Engineer: What surface of the target, the bacterial protein NS2, does this minibinder cover?

Analyst: A largely hydrophobic face formed by helices and strands, with polar edges. The binder lays two helices across it. All structures and outcomes here are model predictions, untested by experiment.

Engineer: The target sequence is MNRQMLIRQMAERQQISKAQAKVQLQHILASLTQALSEGEKVYLPQFGTFELRYHLPRNGRNPQTGEPLEIAGSNQPSFKASPSLKQALQPE

The starting binder is MSEEKRRELRRRLREIIEEFLQDMMLYMFMIEEIREKLKKAEEGDEEVKREARAEIRSIYMEAFAEAERFIERVNKALEEAS

Predicted structure:
């Protein structure tokens, strides 16, 4: 299934035009993308909860000497799988 | 890291995240559609139901693989910028 099929499904289910569904999809994706990029949790029904906690590398100062130092970034992505996903991944 | 590189990295991360979320939404719609077919299936048609459940499981496996690739893409983008 591709983006055009998703737009068609949304338009049919909500009884709106494809152009309106495309704008709606863009807004939904932008909102969820912004939330996830800011470190907020995003819940995807059937799959689980996603969270990206990261800090970009930056420059700082040694508080004892005042000398410049580079503060390393960090990345702590996490995914908490839903029960449905966990069940689907188990061997038959 | 320069302000230009930070802005470019932020743009790339947003693209990676958006592509991932769009794919996951597509998977959710596919699973939902198959589940609606299961609700309408007649009692006693066990082969049709088994095939539908297997299809749902296959979609779940694809979604999980996509999630793993997403984490790798995010990590790689961050490493390249550091």
């Amino acid at each position: 299934m591709n983006r055009q099929m998703l737009i068609r499904q949304m338009a049919e289910r909500q009884q709106i035009s494809k152009a309106q569904a495309k704008v709606q999809l863009q807004h939904i994706l932008a909102s969820l993308t912004q939330a996830l990029s800011e470190g907020e949790k995003v819940y995807l029904p059937q799959f689980g909860t996603f969270e990206l906690r990261y800090h970009l590398p930056r420059n700082g100062r040694n508080p004892q000497t005042g000398e410049p130092l580079e503060i390393a970034g960090s990345n702590q992505p996490s995914f908490k799988a839903s029960p449905s996903l966990k069940q689907a991944l188990q061997p038959e | 890291m320069s302000e230009e590189k930070r802005r470019e990295l932020r743009r790339r991360l947003r693209e990676i995240i958006e592509e991932f979320l769009q794919d996951m939404m597509l998977y959710m719609f596919m699973i939902e559609e198959i589940r609606e077919k299961l609700k309408k299936a007649e009692e006693g048609d066990e082969e049709v139901k088994r095939e539908a459940r297997a299809e749902i499981r296959s979609i779940y496996m694809e979604a999980f693989a996509e999630a793993e690739r997403f984490i790798e893409r995010v990590n790689k983008a961050l490493e390249e910028a550091s």

Does mutating binder asparagine 75 to arginine make a weaker or stronger partner?

Analyst: Weaker, the model predicts, so the starting design stays the baseline. Binder Asn75 hydrogen-bonds to the target's own Asn75. A long, charged arginine may not suit that short link, though the variant has no reliable pose to inspect.

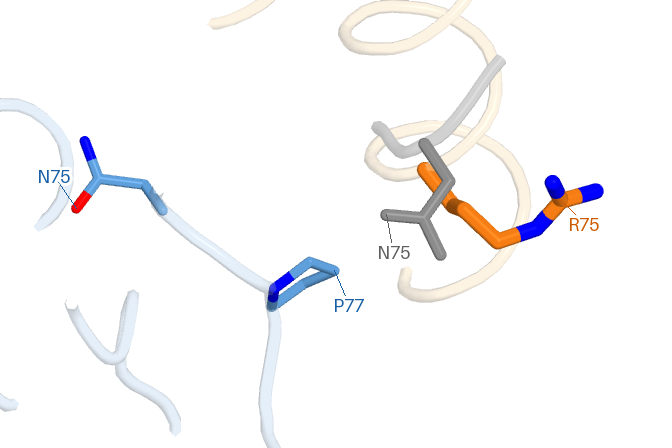
Asparagine 75 to arginine near target Asn75 and Pro77, with the old side chain gray, the new one orange and target residues blue. Only one of the repeated predictions is pictured each time, with dashes for its possible hydrogen bonds; some don't hold up in repeat predictions, and the text doesn't count them.

Engineer: Do isoleucine 17 to asparagine and leucine 26 to asparagine give a stronger partner than the baseline?

Analyst: No, a far weaker one in the prediction, with no dependable placement. In the baseline, Ile17 rests on target Thr33, Leu36, Ser37 and Leu52, and Leu26 on target Met1 and Leu6. Polar amides probably suit these greasy spots poorly, but either mutation could be responsible.

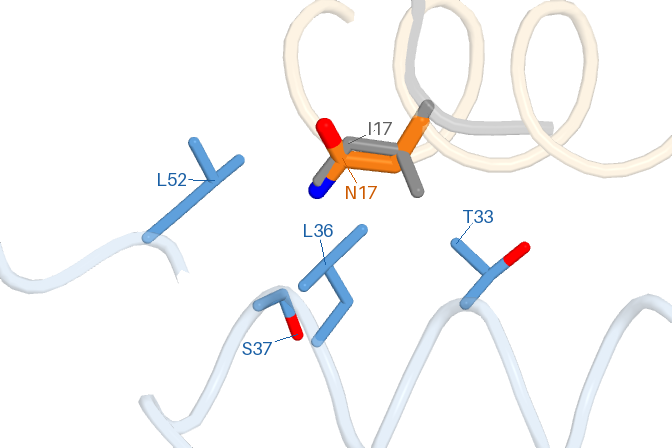
Isoleucine 17 to asparagine, overlaid on the earlier pose, near target Thr33, Leu36 and Leu52.

Engineer: Judge glutamate 18 to serine, glutamine 22 to aspartate and methionine 28 to phenylalanine: does binding drop?

Analyst: Yes, predicted binding drops sharply, and the pose becomes uncertain. Glu18 only grazes the target, but Gln22 hydrogen-bonds to target Arg3, and Met28 fits against target Leu44, Pro45 and Phe47. Shortened reach or a rigid ring could each disturb that fit.

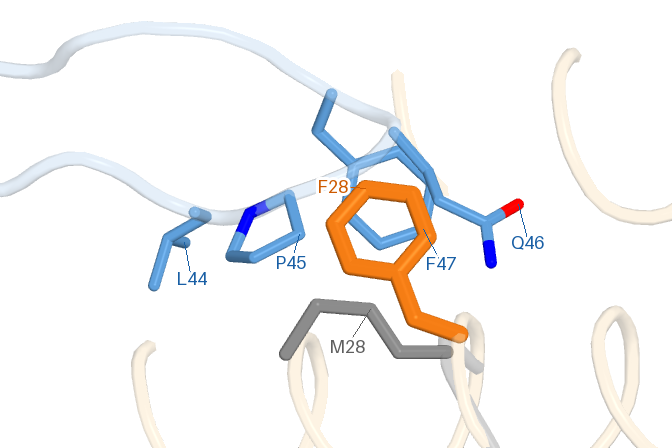
Methionine 28 to phenylalanine, overlaid on the earlier pose, near target Leu44, Pro45 and Phe47.

Engineer: Are methionine 25 to phenylalanine and leucine 78 to tyrosine bad news for binding?

Analyst: No, very good news in the model, and both enter the baseline. Met25 touches target Leu25 and Ile28, whereas Phe25 lies against Ile28, Leu29 and Leu32. Leu78 rests on target Tyr54 and Asn75, whereas Tyr78 contacts Ser74 and Asn75 and hydrogen-bonds to the backbone of His55 and Ser74. Fuller hydrophobic packing and a new polar anchor may both contribute.

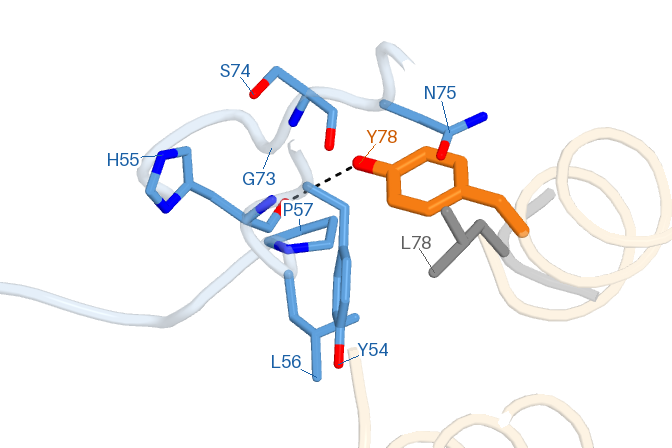
Leucine 78 to tyrosine near target Tyr54, His55, Ser74 and Asn75.

Engineer: With arginine 14 to lysine, phenylalanine 25 to alanine and valine 74 to proline, does it bind more tightly?

Analyst: No, far less tightly by prediction, and no clear pose emerges. Arg14 hydrogen-bonds to target Gln34, and Val74 sits on target Leu52 and Pro77. Lysine could miss that bond, alanine removes the ring at 25, and proline tends to break helices. Their effects can't be separated.

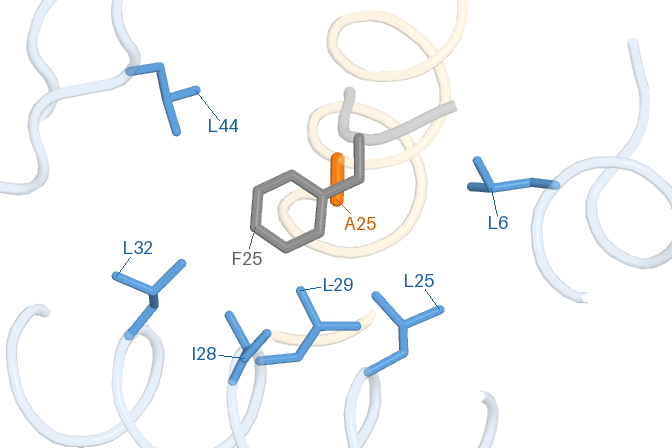
Phenylalanine 25 to alanine near target Ile28, Leu29 and Leu32.

Engineer: Keep, cut or indifferent on methionine 28 to isoleucine, phenylalanine 29 to glutamate and asparagine 75 to tryptophan?

Analyst: Cut; modelled binding worsens greatly, with no trustworthy pose. Branching beside target Phe47, charge where Phe29 covers target Leu6, Gln9 and Met10, and bulk in place of the Asn75 hydrogen bond are all plausible causes.

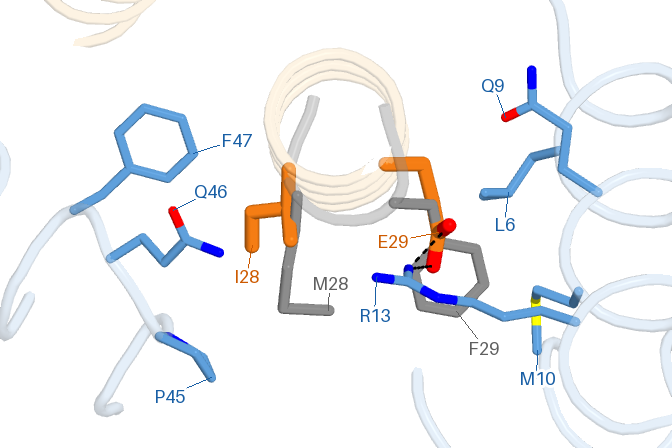
Phenylalanine 29 to glutamate and methionine 28 to isoleucine near target Leu6, Met10 and Phe47.

Engineer: Is the phenylalanine 20 to leucine variant a weaker or stronger partner?

Analyst: Stronger, the prediction says, so Leu20 joins the baseline. Both side chains pack against target Phe50, and a few contacts elsewhere disappear, so contacts don't explain the gain. The smaller hydrophobe may simply fit more comfortably.

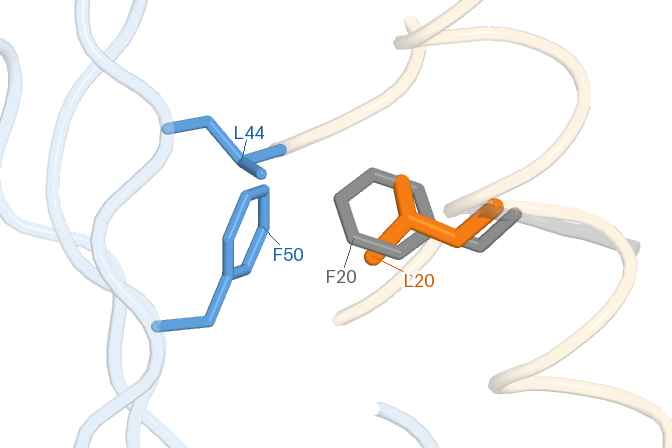
Phenylalanine 20 to leucine near target Leu44 and Phe50.

Engineer: Do phenylalanine 64 to methionine and phenylalanine 70 to leucine give a stronger partner?

Analyst: No, a much weaker one is predicted, and it can't be placed reliably. Phe64 lies against target Phe79, Leu85 and Leu89, and Phe70 against target Phe50. Both replacements are hydrophobic, so ring size or shape probably matters at one or both positions.

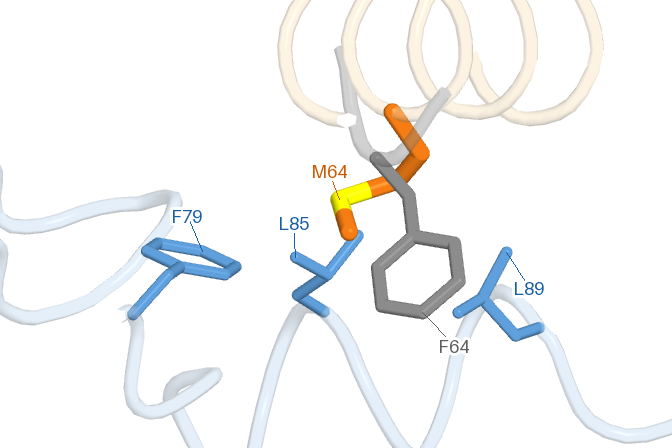
Phenylalanine 64 to methionine, overlaid on the earlier pose, near target Phe79, Leu85 and Leu89.

Engineer: Judge valine 74 to tyrosine: does binding drop?

Analyst: Yes, steeply, in the model. Tyrosine still touches target Leu52 and Pro77, but binder Met1, Arg6 and Leu9 lose packing against target Leu56 and Pro57. The bulky ring may shift the binder enough to loosen the start of its first helix.

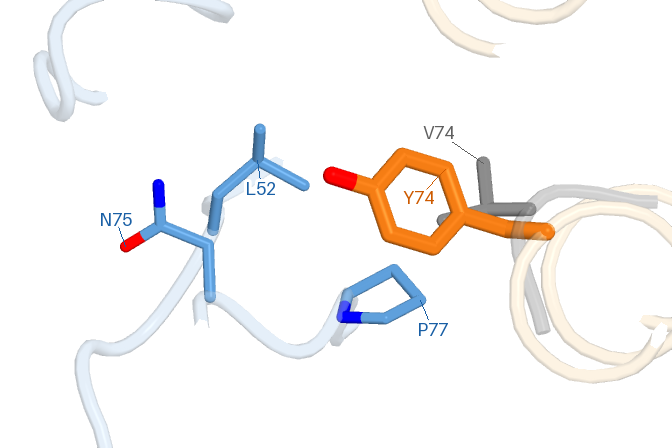
Valine 74 to tyrosine near target Leu52, Asn75 and Pro77.

Engineer: Are glutamine 22 to isoleucine, phenylalanine 29 to methionine and glutamate 79 to alanine bad news?

Analyst: No, good news for predicted binding, and all are carried forward. Ile22 gives up the hydrogen bond to target Arg3 but extends its packing to Asn2 and Leu6. Met29 leaves target Leu6 and Met10, keeps Gln9 and Arg13, and hydrogen-bonds to Arg13 through its backbone. Position 79 makes no lasting contact either way. Binder Glu18 also gains a salt bridge to target Arg3, and Asp23 a hydrogen bond to target Asn2. The credit belongs to the set.

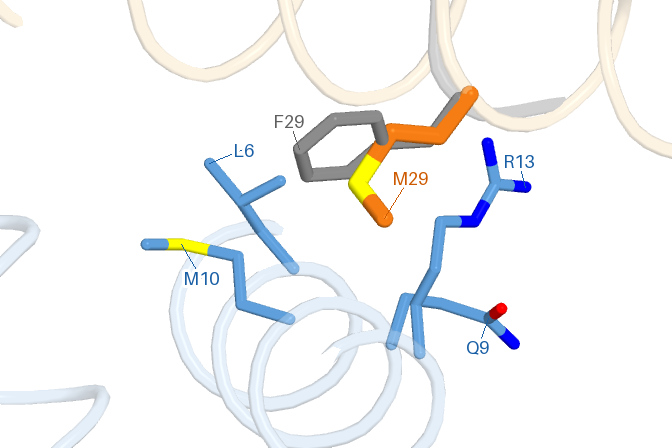
Phenylalanine 29 to methionine near target Leu6, Gln9, Met10 and Arg13.

Engineer: Does the leucine 20 to glutamate variant bind more tightly than the baseline?

Analyst: No, far less tightly, the model says, and it finds no convincing pose. Pressing a carboxylate against target Phe50 probably strips it of water without offering a charged partner. Phenylalanine and leucine both avoid that cost.

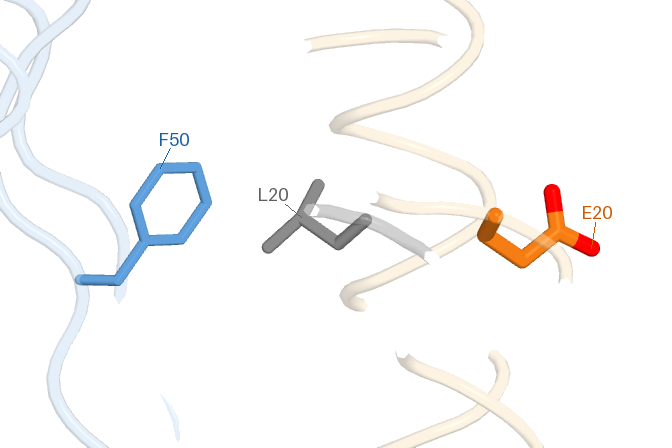
Leucine 20 to glutamate, overlaid on the earlier pose, near target Phe50.

Engineer: What's your call on arginine 6 to isoleucine, leucine 13 to isoleucine and alanine 67 to leucine?

Analyst: Cut; predicted binding is much worse. Ile6 touches target Pro57 but loses arginine's hydrogen bond to that backbone and its packing on Leu56. Positions 13 and 67 keep their partners, yet binder Phe64 comes off target Phe79 and Leu85. Leu67 may be crowding it, though no mutation is isolated.

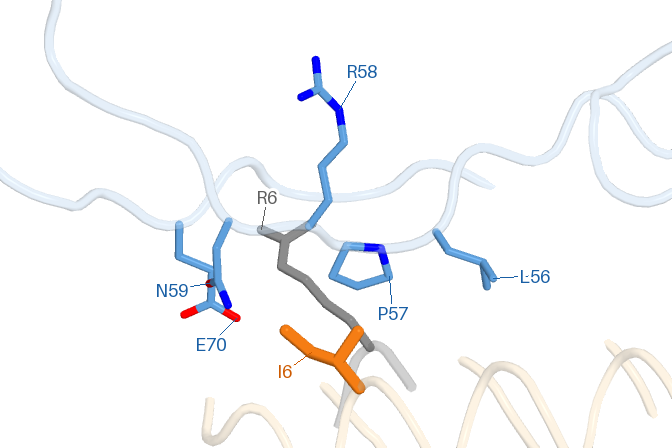
Arginine 6 to isoleucine near target Leu56 and Pro57.

Engineer: Do isoleucine 31 to leucine and isoleucine 71 to leucine make a weaker or stronger partner?

Analyst: Apparently neither, by prediction, so the baseline stands. Leu31 still meets target Phe47, while Leu71 keeps target Pro77 and Ser78 and adds Phe79. Both sites seem to accept a similarly sized hydrophobe.

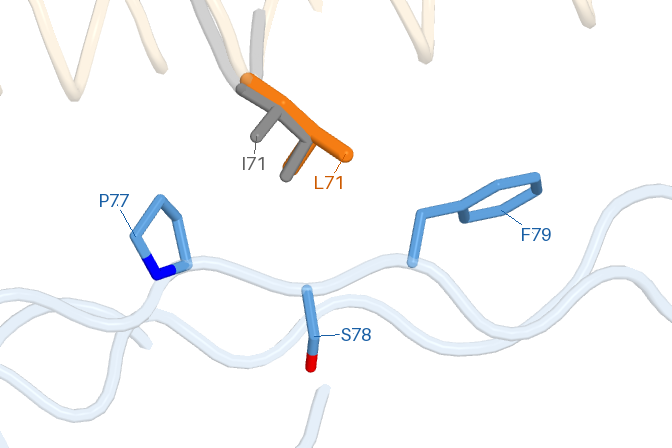
Isoleucine 71 to leucine near target Pro77, Ser78 and Phe79.

Engineer: Does glutamate 32 to aspartate give a stronger partner?

Analyst: No, a roughly equivalent one in the model, and it isn't adopted. Glu32 forms a salt bridge with target Arg13 in the starting design but only brushes it in this baseline. Aspartate just skims Arg13 and Gln46, so little seems at stake.

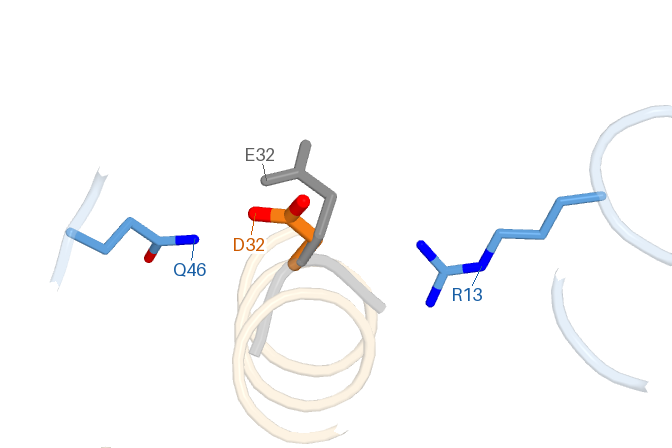
Glutamate 32 to aspartate near target Arg13 and Gln46.

Engineer: Judge isoleucine 22 to threonine, phenylalanine 25 to tyrosine and tyrosine 78 to arginine: does binding drop?

Analyst: Yes, the computed binding drops. Thr22 retains only target Arg3, while Tyr25 keeps phenylalanine's partners. Arg78 hydrogen-bonds to the backbone of target Leu52 instead of His55 and Ser74. Binder Arg6 and Leu13 also lose their hold on the target. Thinner packing and a displaced anchor could both contribute.

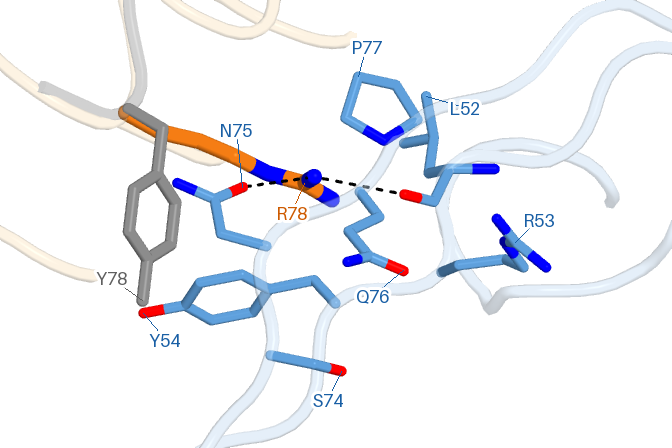
Tyrosine 78 to arginine near target Leu52, Tyr54, Ser74 and Asn75.

Engineer: Are phenylalanine 25 to tyrosine and arginine 57 to glutamate bad news?

Analyst: Yes, very bad news for predicted binding, with no credible pose. Arg57 hydrogen-bonds to the backbone of target Ala88 and Gln90, and glutamate can't donate such bonds. Tyr25 allows a pose in the previous design, which casts suspicion on Glu57, but a hydroxyl among target Leu6, Ile28 and Leu32 may cost something too.

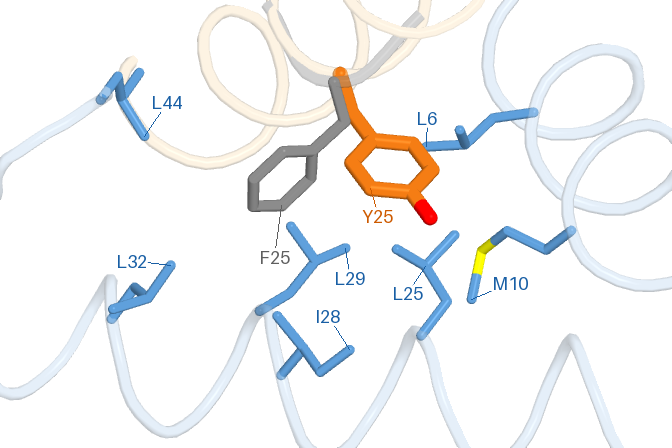
Phenylalanine 25 to tyrosine, overlaid on the earlier pose, near target Leu6, Ile28 and Leu32.

Engineer: Does the phenylalanine 64 to tyrosine variant bind more tightly?

Analyst: No, about as tightly, the model predicts, so Phe64 stays. Tyrosine keeps the same packing against target Phe79, Leu85 and Leu89, suggesting room for a hydroxyl but no reward for it.

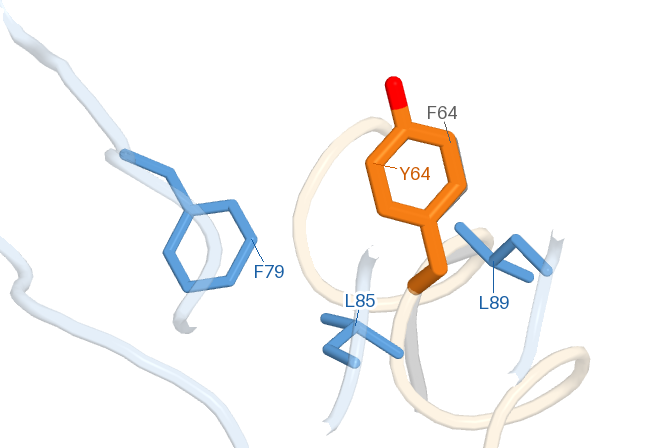
Phenylalanine 64 to tyrosine near target Phe79, Leu85 and Leu89.

Engineer: Keep, cut or indifferent on methionine 28 to leucine?

Analyst: Cut; predicted binding worsens. Leucine keeps target Phe47 but trades Pro45 for Gln46. Methionine's flexible, unbranched chain may fit best here, which is consistent with the designs carrying phenylalanine or isoleucine, although those include other mutations.

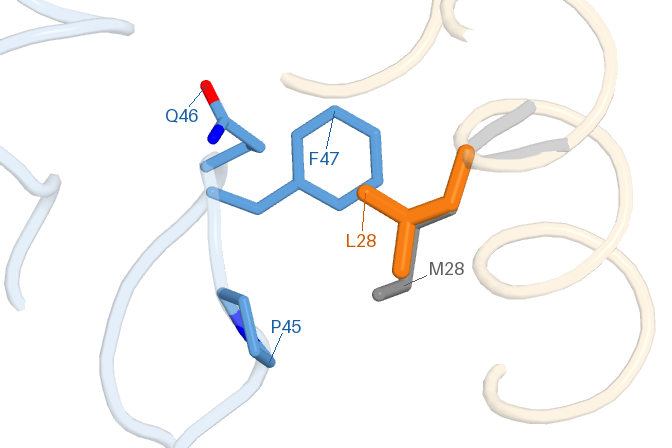
Methionine 28 to leucine near target Pro45, Gln46 and Phe47.

Engineer: Which design comes out best overall?

Analyst: The one carrying Leu20, Ile22, Phe25, Met29, Tyr78 and Ala79. It has a confidently modelled interface and is predicted to bind far better than the start. Its sequence is MSEEKRRELRRRLREIIEELLIDMFLYMMMIEEIREKLKKAEEGDEEVKREARAEIRSIYMEAFAEAERFIERVNKAYAEAS

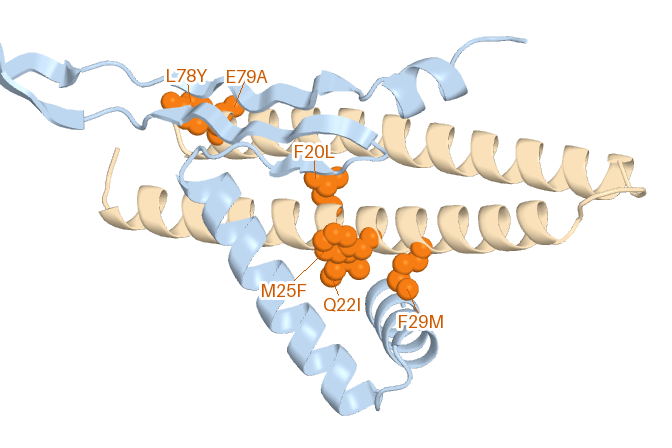
The final complex, with the target pale blue, the binder pale orange and side chains that differ from the start as orange spheres.

Engineer: What does this target want from a binder?

Analyst: The predictions favor a closely fitted hydrophobic core: binder Leu20 against target Phe50, Met28 against Pro45 and Phe47, and an aromatic ring at 64 against Phe79, Leu85 and Leu89. They also favor nonpolar Ile17, Ile22, Phe25, Leu26 and Phe70, though that evidence comes from combined mutations.

Around the edge, the favored design hydrogen-bonds to the target's backbone through Arg6, Arg57 and Tyr78, and pairs Asn75 with the target's Asn75. Binder positions 31, 32 and 71 appear to tolerate conservative swaps. The predictions argue against charge at 20, leucine at 28, a bulky ring at 74 and arginine at 75, and more tentatively against making core residues polar or removing the backbone anchors.